The surface in question is a short stretch of helix, where charged side chains lie beside small and nonpolar ones. It belongs to a YCII-related domain-containing protein from Mobilicoccus, and the binder being fitted to it is a nanobody.

Target sequence, possibly one domain of the protein: MAFYVVTYHYRADPRIDEVRPRHREFLATLVERGVLRASGPLVGVEKPAAVLVCEAESAEAVETALADDPFRTEGILERSEITEWNPVIGVFAS

Starting nanobody: DVQLQESGGGLVQAGGSLRLSCAASGSIDDFLLAGWWRQAPGKEREFVARIFASATTYLADSVKGRFTISIDSAENTLALQMNRLKPEDTAVYYCFALLNRKYWGQGTQVTVSS

The two are predicted to dock like this:
């Protein structure tokens, strides 16, 4: 098990508010499963983006877990990145 | 802070029914999902049922057709109706709710005798 920081970069798409409730319900299932540890929008950025903190066996497991996110399946995301993260200090540190 | 309290557990004969209730100390109108998990002795906690704020429900395959989940926003309660109970349904049943984070109840014992 390792931590991953996922960054979502949103298109300027008027449908985002319409899709957001289904996206939130999807993410809630990942919280329930212990895959999603934290999520939220970036503040003060030029283009809308969000960060998700995931815990999984691999980056591929994170990609699989996020594959059915309505933001991804509805084409809301311009792109996303997954980077392995070592939480050395704080509430996620072991 | 939200506190969850289960009730309605107990001992029941196989084929019988029980209704579990989960009362919340704060409003659950802002919840993303709520539901029930259960844990049998020596096993990991397993999913039973969930209900989303949209009122969409999901049940585990092992209980589908026998259990029903519902929420009463006015009474601030989550319910699990359990019908045609089997000995393998014996477990501690935990209520949970996800708002800004996950909240768990203390659990209620359900024992199904053959």
């Amino acid at each position: 098990m390792a931590f991953y920081v996922v960054t979502y970069h949103y298109r300027a798409d008027p449908r985002i508010d319409e899709v957001r409730p289904r996206h939130r319900e999807f993410l809630a299932t990942l919280v329930e499963r212990g895959v999603l540890r934290a999520s939220g929008p970036l503040v003060g950025v030029e283009k809308p983006a969000a960060v998700l903190v995931c815990e999984a066996e691999s980056a591929e497991a994170v990609e699989t877990a996020l594959a059915d996110d309505p933001f991804r399946t509805e084409g809301i995301l311009e792109r996303s990145e997954i980077t392995e993260w070592n939480p050395v200090i704080g509430v996620f540190a072991s | 802070d939200v506190q969850l309290q289960e009730s309605g557990g107990g001992l029941v004969q196989a084929g019988g029914s029980l209704r579990l209730s989960c009362a919340a100390s704060g409003s659950i109108d802002d919840f993303l999902l709520a539901g029930w998990w259960r844990q049998a002795p020596g096993k990991e906690r397993e999913f039973v049922a969930r209900i989303f704020a949209s009122a969409t429900t999901y049940l585990a395959d092992s209980v589908k057709g026998r259990f029903t989940i519902s929420i009463d926003s006015a009474e601030n309660t989550l319910a699990l109706q359990m019908n045609r109970l089997k000995p393998e349904d014996t477990a501690v049943y935990y209520c949970f709710a996800l708002l800004n984070r996950k909240y768990w109840g203390q659990g209620t014992q359900v024992t199904v005798s053959s």

Every structure here is modelled, and every verdict on binding is a prediction computed from that model, not a measurement. Residues are numbered sequentially along each chain, not by an antibody scheme. All mutations are in the nanobody, whose binding loops are CDR1, CDR2 and CDR3. Each variant is built from and compared with the current lead, the best design so far.

## Variant 1: L33W

The starting nanobody has no reliable placement on the target, so L33 in CDR1 has no assignable partner. After L33W, how well does it bind?

Prediction: Probably less well than before. Tryptophan offers a broad aromatic face, but the placement stays uncertain, and no contact explains the loss.

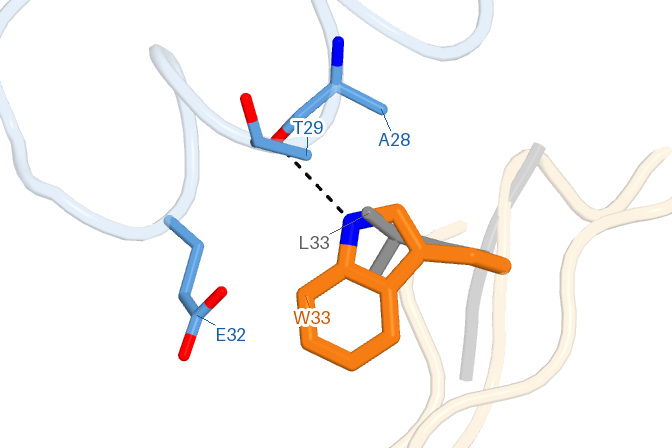
L33W near target A28, T29 and E32, with the old side chain gray, the new one orange and target residues blue. Only one of the repeated predictions is pictured each time, with dashes for its possible hydrogen bonds; a bond that most other predictions lack is treated as absent in the text.

## Variant 2: R50H, L98Y, K102S

R50 lies in CDR2, and L98 and K102 in CDR3, all without established contacts. Is the binder improved by R50H, L98Y and K102S?

Prediction: It appears not; binding worsens. Two positive side chains go and a leucine becomes aromatic, but with no settled pose we cannot tell which matters.

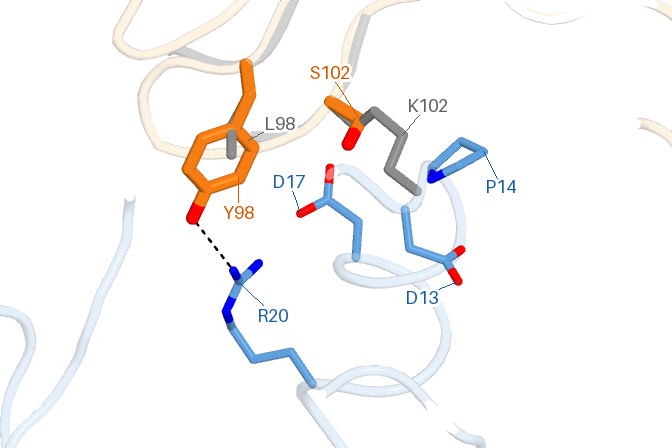
L98Y and K102S, with the old binder laid onto the new pose, near target D13, P14, D17 and R20.

## Variant 3: L98E

Now take L98 alone, its partners still unknown. Does L98E favour binding or disfavour it?

Prediction: Disfavours it. The nanobody again finds no dependable position. A charge may be unwelcome in place of this nonpolar side chain, though no contact shows it.

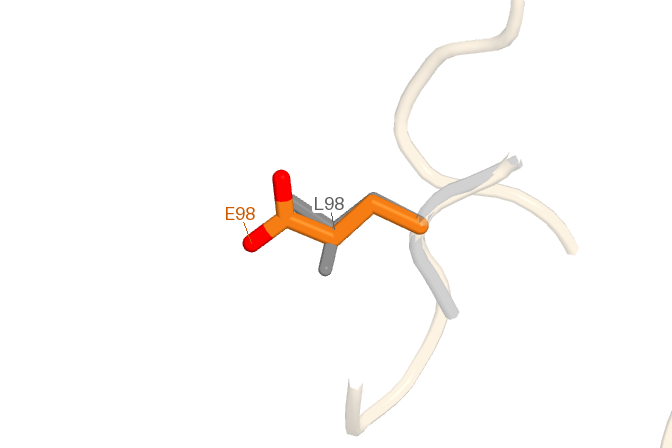
L98E, with the old binder laid onto the new pose and no target residue close enough to draw.

## Variant 4: F52G, L98F, K102G

F52G strips a ring from CDR2, while L98F and K102G add a ring and remove a lysine in CDR3. None of the old residues has a known partner. How does binding fare?

Prediction: Probably worse than before. Glycines could loosen the loops, but the pose is too uncertain to supply a reason.

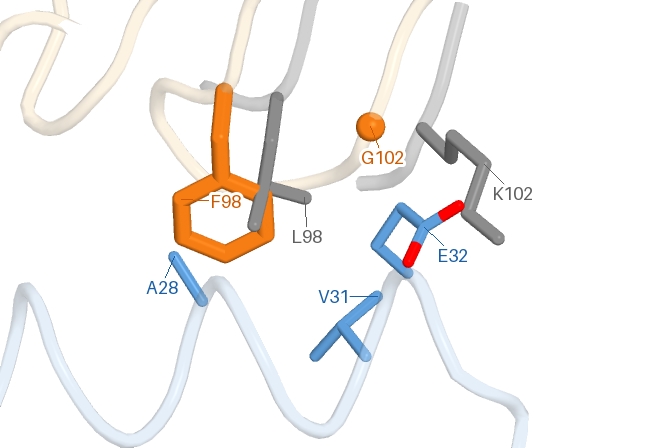
L98F and K102G beside target A28, V31 and E32.

## Variant 5: L32F, F52A, F96L

L32F, F52A and F96L alter CDR1, CDR2 and CDR3 respectively, again with no contacts to guide us. Do they improve the binder?

Prediction: It appears not; binding weakens. The docking remains unresolved, and the three effects cannot be separated. The starting sequence is still the current lead.

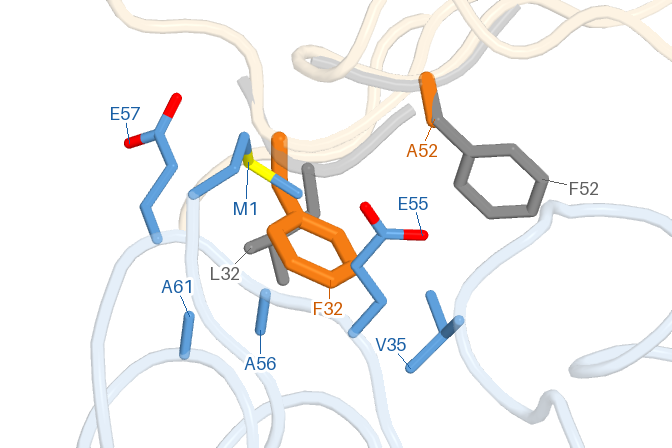
L32F and F52A, with the old binder laid onto the new pose, near target M1, V35, E55, A56, E57 and A61.

## Variant 6: L98V

L98V exchanges the CDR3 leucine, still unplaced, for a shorter branched side chain. Does that favour binding or disfavour it?

Prediction: Favours it. The nanobody now settles on the helix, with V98 against target A28 and V31. A compact nonpolar group plausibly fits this patch better than a longer or charged one. L98V is carried forward.

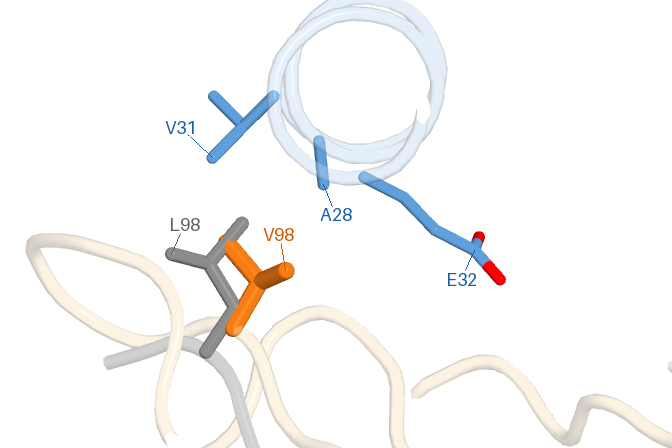
L98V beside target A28, V31 and E32.

## Variant 7: Y58E

Y58 in CDR2 makes no consistent contact with the target. After Y58E, how well does the nanobody bind?

Prediction: Probably better than before. E58 has no lasting partner either, but the backbone of binder A53 gains a hydrogen bond to target E25. The effect may be indirect, through the way CDR2 sits. Y58E joins the current lead.

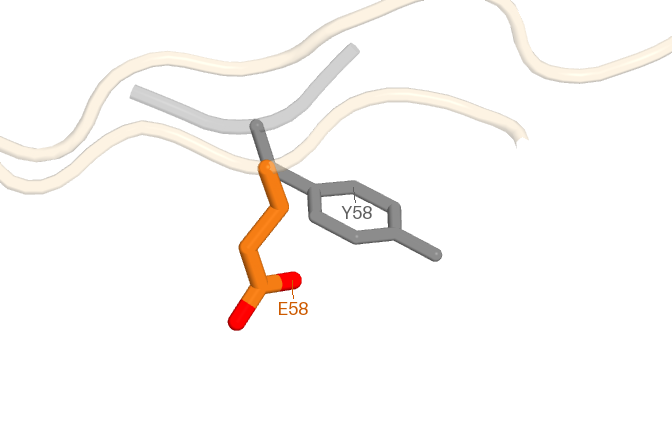
Y58E, with no target residue close enough to draw.

## Variant 8: S54D, F96Y, R101S

S54 in CDR2 hydrogen-bonds to target E25 through backbone and side chain. In CDR3, F96 rests on target E32 and R101 grazes target V31. Is the binder improved by S54D, F96Y and R101S?

Prediction: It appears not; binding worsens. Y96 keeps its packing and adds a hydrogen bond to E32, and S101 still grazes V31. But D54 brings negative charge close to E25, and binder A53 loses its bond. Repulsion is a likely cause, though this variant does not isolate it.

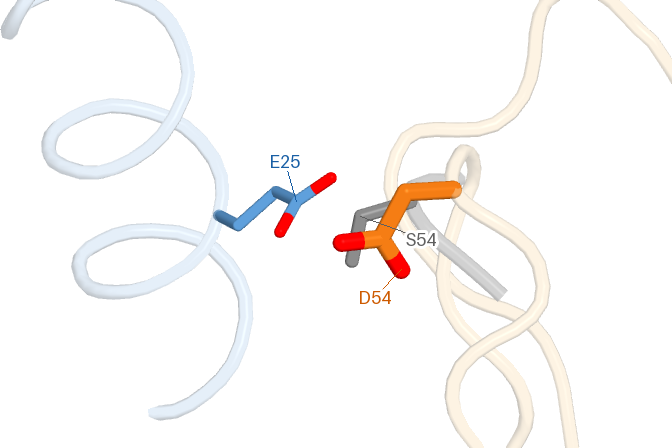
S54D beside target E25.

## Variant 9: L33F, A53N, S54T

Binder L33 lies against target A28 and T29, while A53 and S54 in CDR2 bond to target E25. Do L33F, A53N and S54T favour binding or disfavour it?

Prediction: They strongly disfavour it. The nanobody no longer has a reliable placement. All three side chains grow, so crowding is plausible, but no single one can be blamed.

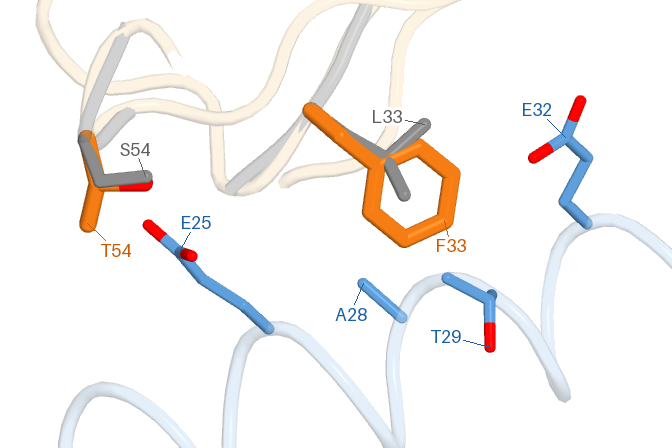
L33F and S54T, with the variant laid onto the earlier design's pose, near target E25, A28, T29 and E32.

## Variant 10: S54Y

Consider binder S54 alone, holding target E25 by backbone and hydroxyl. After S54Y, how well does the nanobody bind?

Prediction: Probably less well. Y54 makes no stable contact, and the neighbouring A53 backbone lets go of E25 too. Tyrosine also has a hydroxyl, but probably carries it too far out to replace serine's.

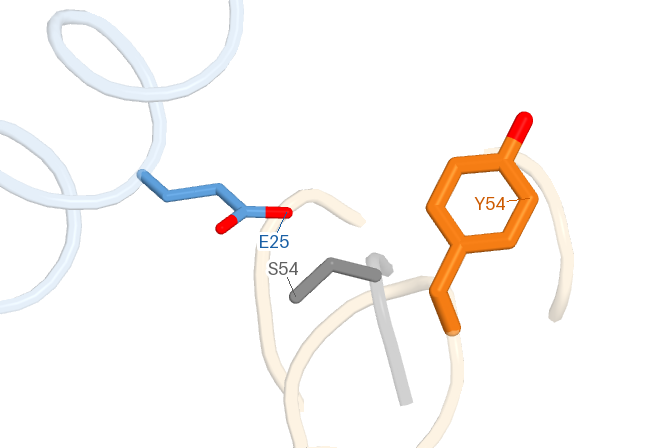
S54Y beside target E25.

## Variant 11: A53S

Binder A53 reaches target E25 through its backbone. Does A53S improve the design?

Prediction: It appears not; little changes. S53 bonds to E25 through its side chain instead, which may be an even trade. The current lead keeps alanine.

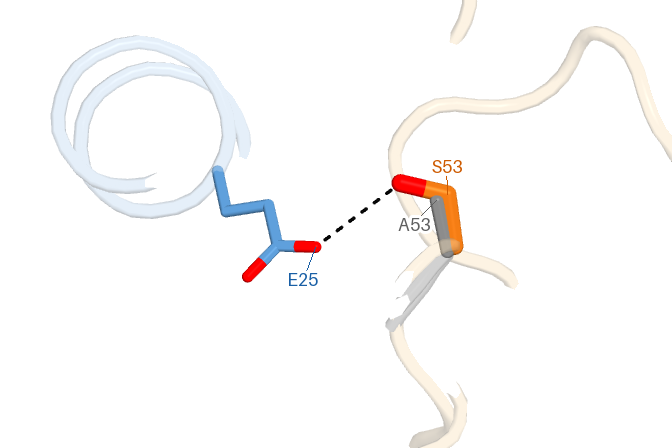
A53S beside target E25.

## Variant 12: L32G

L32 in CDR1 leans on target R24 and A28. Does L32G favour binding or disfavour it?

Prediction: Disfavours it, by a wide margin. The pose becomes uncertain. Glycine removes the packing surface and frees the backbone, and either could unseat the loop.

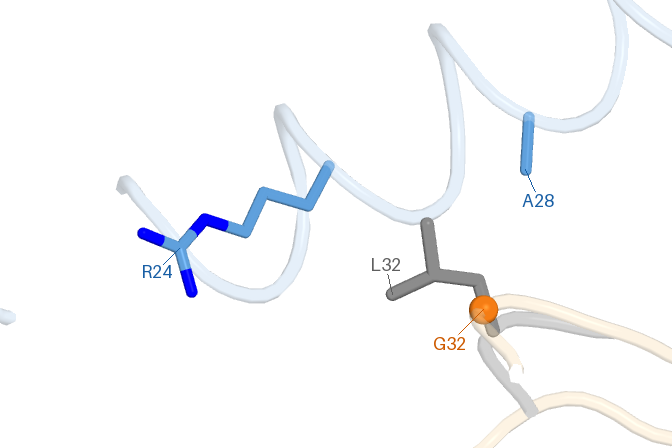
L32G beside target R24 and A28.

## Variant 13: K102L

K102 in CDR3 lies against target E32 and hydrogen-bonds to its backbone. After K102L, how well does the nanobody bind?

Prediction: Probably better than before. L102 only brushes target V31 and E32, but binder L33 gains packing against E32. A small shift in seating may outweigh the lost bond, so it pays to look beyond the mutated residue. K102L is carried forward.

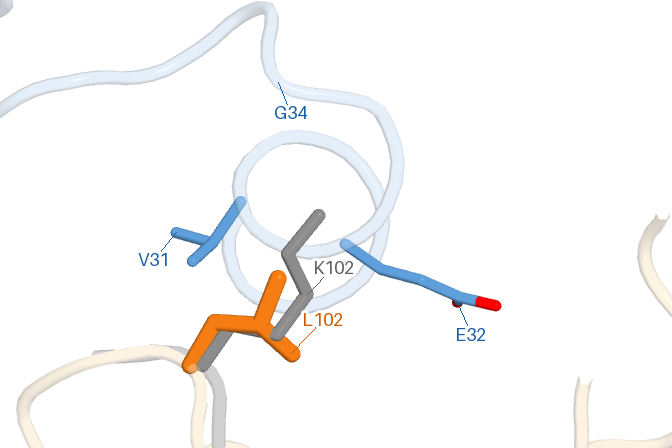
K102L beside target V31, E32 and G34.

## Variant 14: L32F

Return to binder L32, resting on target R24 and A28. Is the design improved by L32F?

Prediction: It appears not; binding worsens. F32 meets the same residues, but binder A53 loses its backbone bond to target E25. The larger ring may nudge CDR2 out of position.

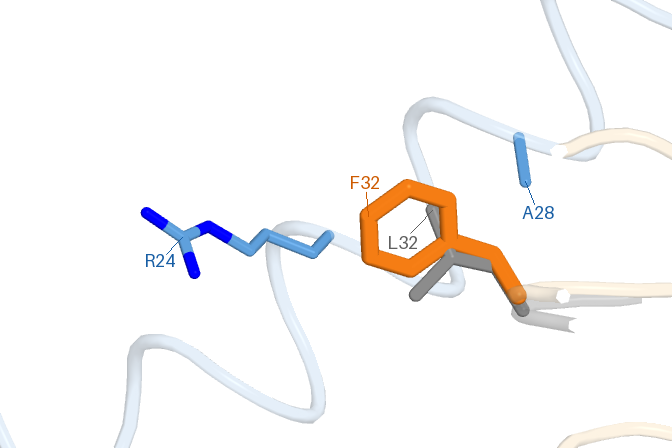
L32F beside target R24 and A28.

## Variant 15: L32I

L32I keeps the size of the side chain on target R24 and A28 but moves its branch. Does that favour binding or disfavour it?

Prediction: Neither, it seems. I32 touches target E25 and A28 instead. Taken with glycine and phenylalanine, this suggests a preference for medium aliphatic side chains. The current lead stands.

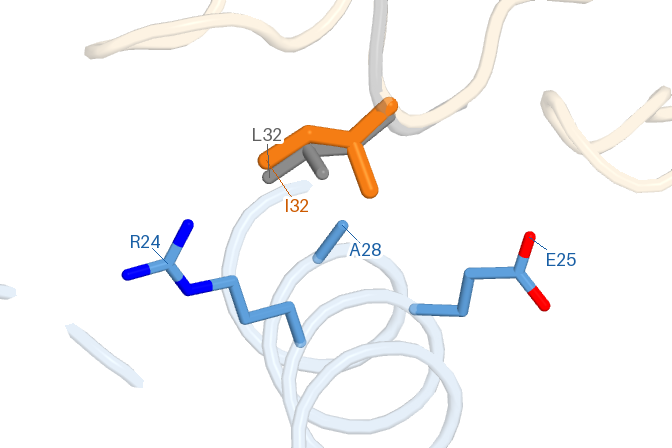
L32I beside target R24, E25 and A28.

## Variant 16: L32I, F52W, F96M

Binder L32 touches target R24 and A28, F52 covers target E25 and T29, and F96 meets target E32. How does binding fare after L32I, F52W and F96M?

Prediction: Probably far worse. I32 contacts E25 and A28, and M96 stays on E32, but W52 keeps only E25. Binder L33 leaves E32, and the backbones of binder A53 and S54 release E25. Since L32I alone is neutral, suspicion falls on replacing one or both phenylalanines.

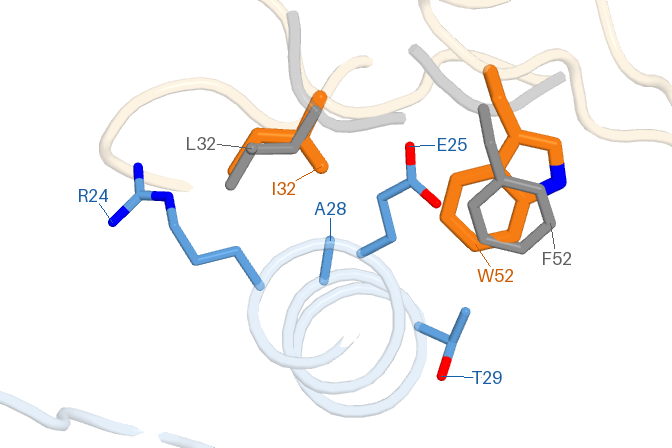
L32I and F52W beside target R24, E25, A28 and T29.

## Variant 17: A55G, V98I, L102K

A55 in CDR2 has no regular partner, binder V98 sits on target A28 and V31, and binder L102 skims target V31 and E32. Do A55G, V98I and L102K improve the design?

Prediction: It appears not; binding weakens. G55 stays unengaged, I98 extends its packing to E32, and K102 regains its earlier contacts. However, target E25 loses its bonds to the binder's A53 backbone and S54 side chain. Undoing K102L probably contributes, though the other mutations may too.

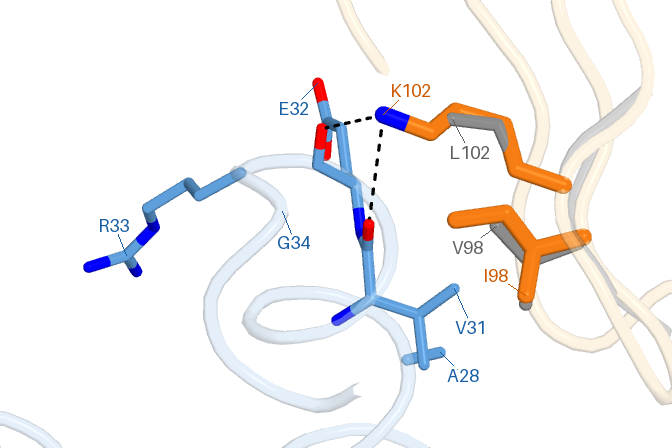
V98I and L102K beside target A28, V31, E32, R33 and G34.

## Variant 18: T56R

T56 in CDR2 has no persistent contact with the target. Does T56R favour binding or disfavour it?

Prediction: Neither, it seems. R56 only just reaches target E25, perhaps too loosely for the opposite charges to help. The current lead is unchanged.

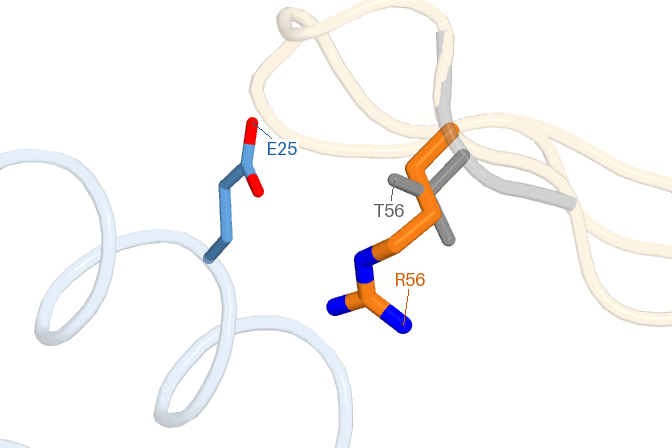
T56R beside target E25.

## Variant 19: L32I, A53S, T56R

In the current lead, L32 touches target R24 and A28, the A53 backbone bonds to target E25, and T56 is unengaged. After L32I, A53S and T56R together, how well does the nanobody bind?

Prediction: Probably better than before. I32 lies against E25 and A28, S53 hydrogen-bonds to E25, and R56 now forms a salt bridge with it. Each mutation is about neutral alone, though A53S is tried singly only on an earlier lead. They may cooperate by positioning the loops around the same glutamate. All three are kept.

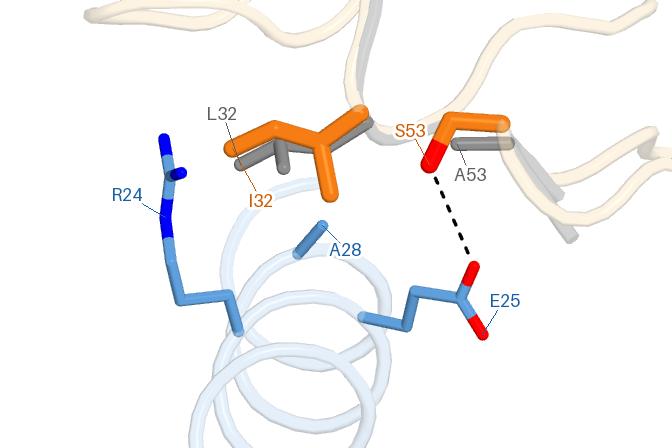
L32I and A53S beside target R24, E25 and A28.

## What does this target want from a binder?

Variant 19 is the best design overall, carrying L32I, A53S, T56R, Y58E, L98V and K102L. It is predicted to bind far better than the start, with moderate confidence in the modelled interface.

Final nanobody: DVQLQESGGGLVQAGGSLRLSCAASGSIDDFILAGWWRQAPGKEREFVARIFSSARTELADSVKGRFTISIDSAENTLALQMNRLKPEDTAVYYCFAVLNRLYWGQGTQVTVSS

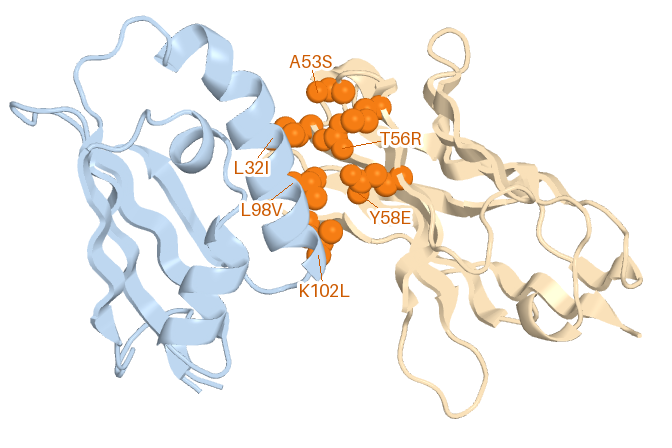
The whole final complex, with the target pale blue, the binder pale orange and side chains that differ from the start as orange spheres.

The predictions favour a binder that holds target E25 and E32 and covers the helix between them. Around E25, they favour small hydrogen-bond donors, binder S53 and S54, together with the positive charge of R56. At E32, binder R50 makes a salt bridge, framework W37 hydrogen-bonds and packs, and L33 and F96 add packing. The roles of R50, W37 and F96 are read from the model, since none is mutated alone.

Between the glutamates, the predictions favour nonpolar side chains of fitting size: leucine or isoleucine at binder position 32 against target A28, L33 over target A28 and T29, F52 over target E25 and T29, and compact V98 on target A28 and V31. Binder E58 and L102 are also favoured, apparently for indirect reasons.

They disfavour glycine at binder position 32, bulky rings at 32, 33 or 54, glutamate at 98, and probably negative charge beside target E25. They also warn against changes that loosen the hold of CDR2 on E25, a loss that recurs among the variants predicted to bind less well.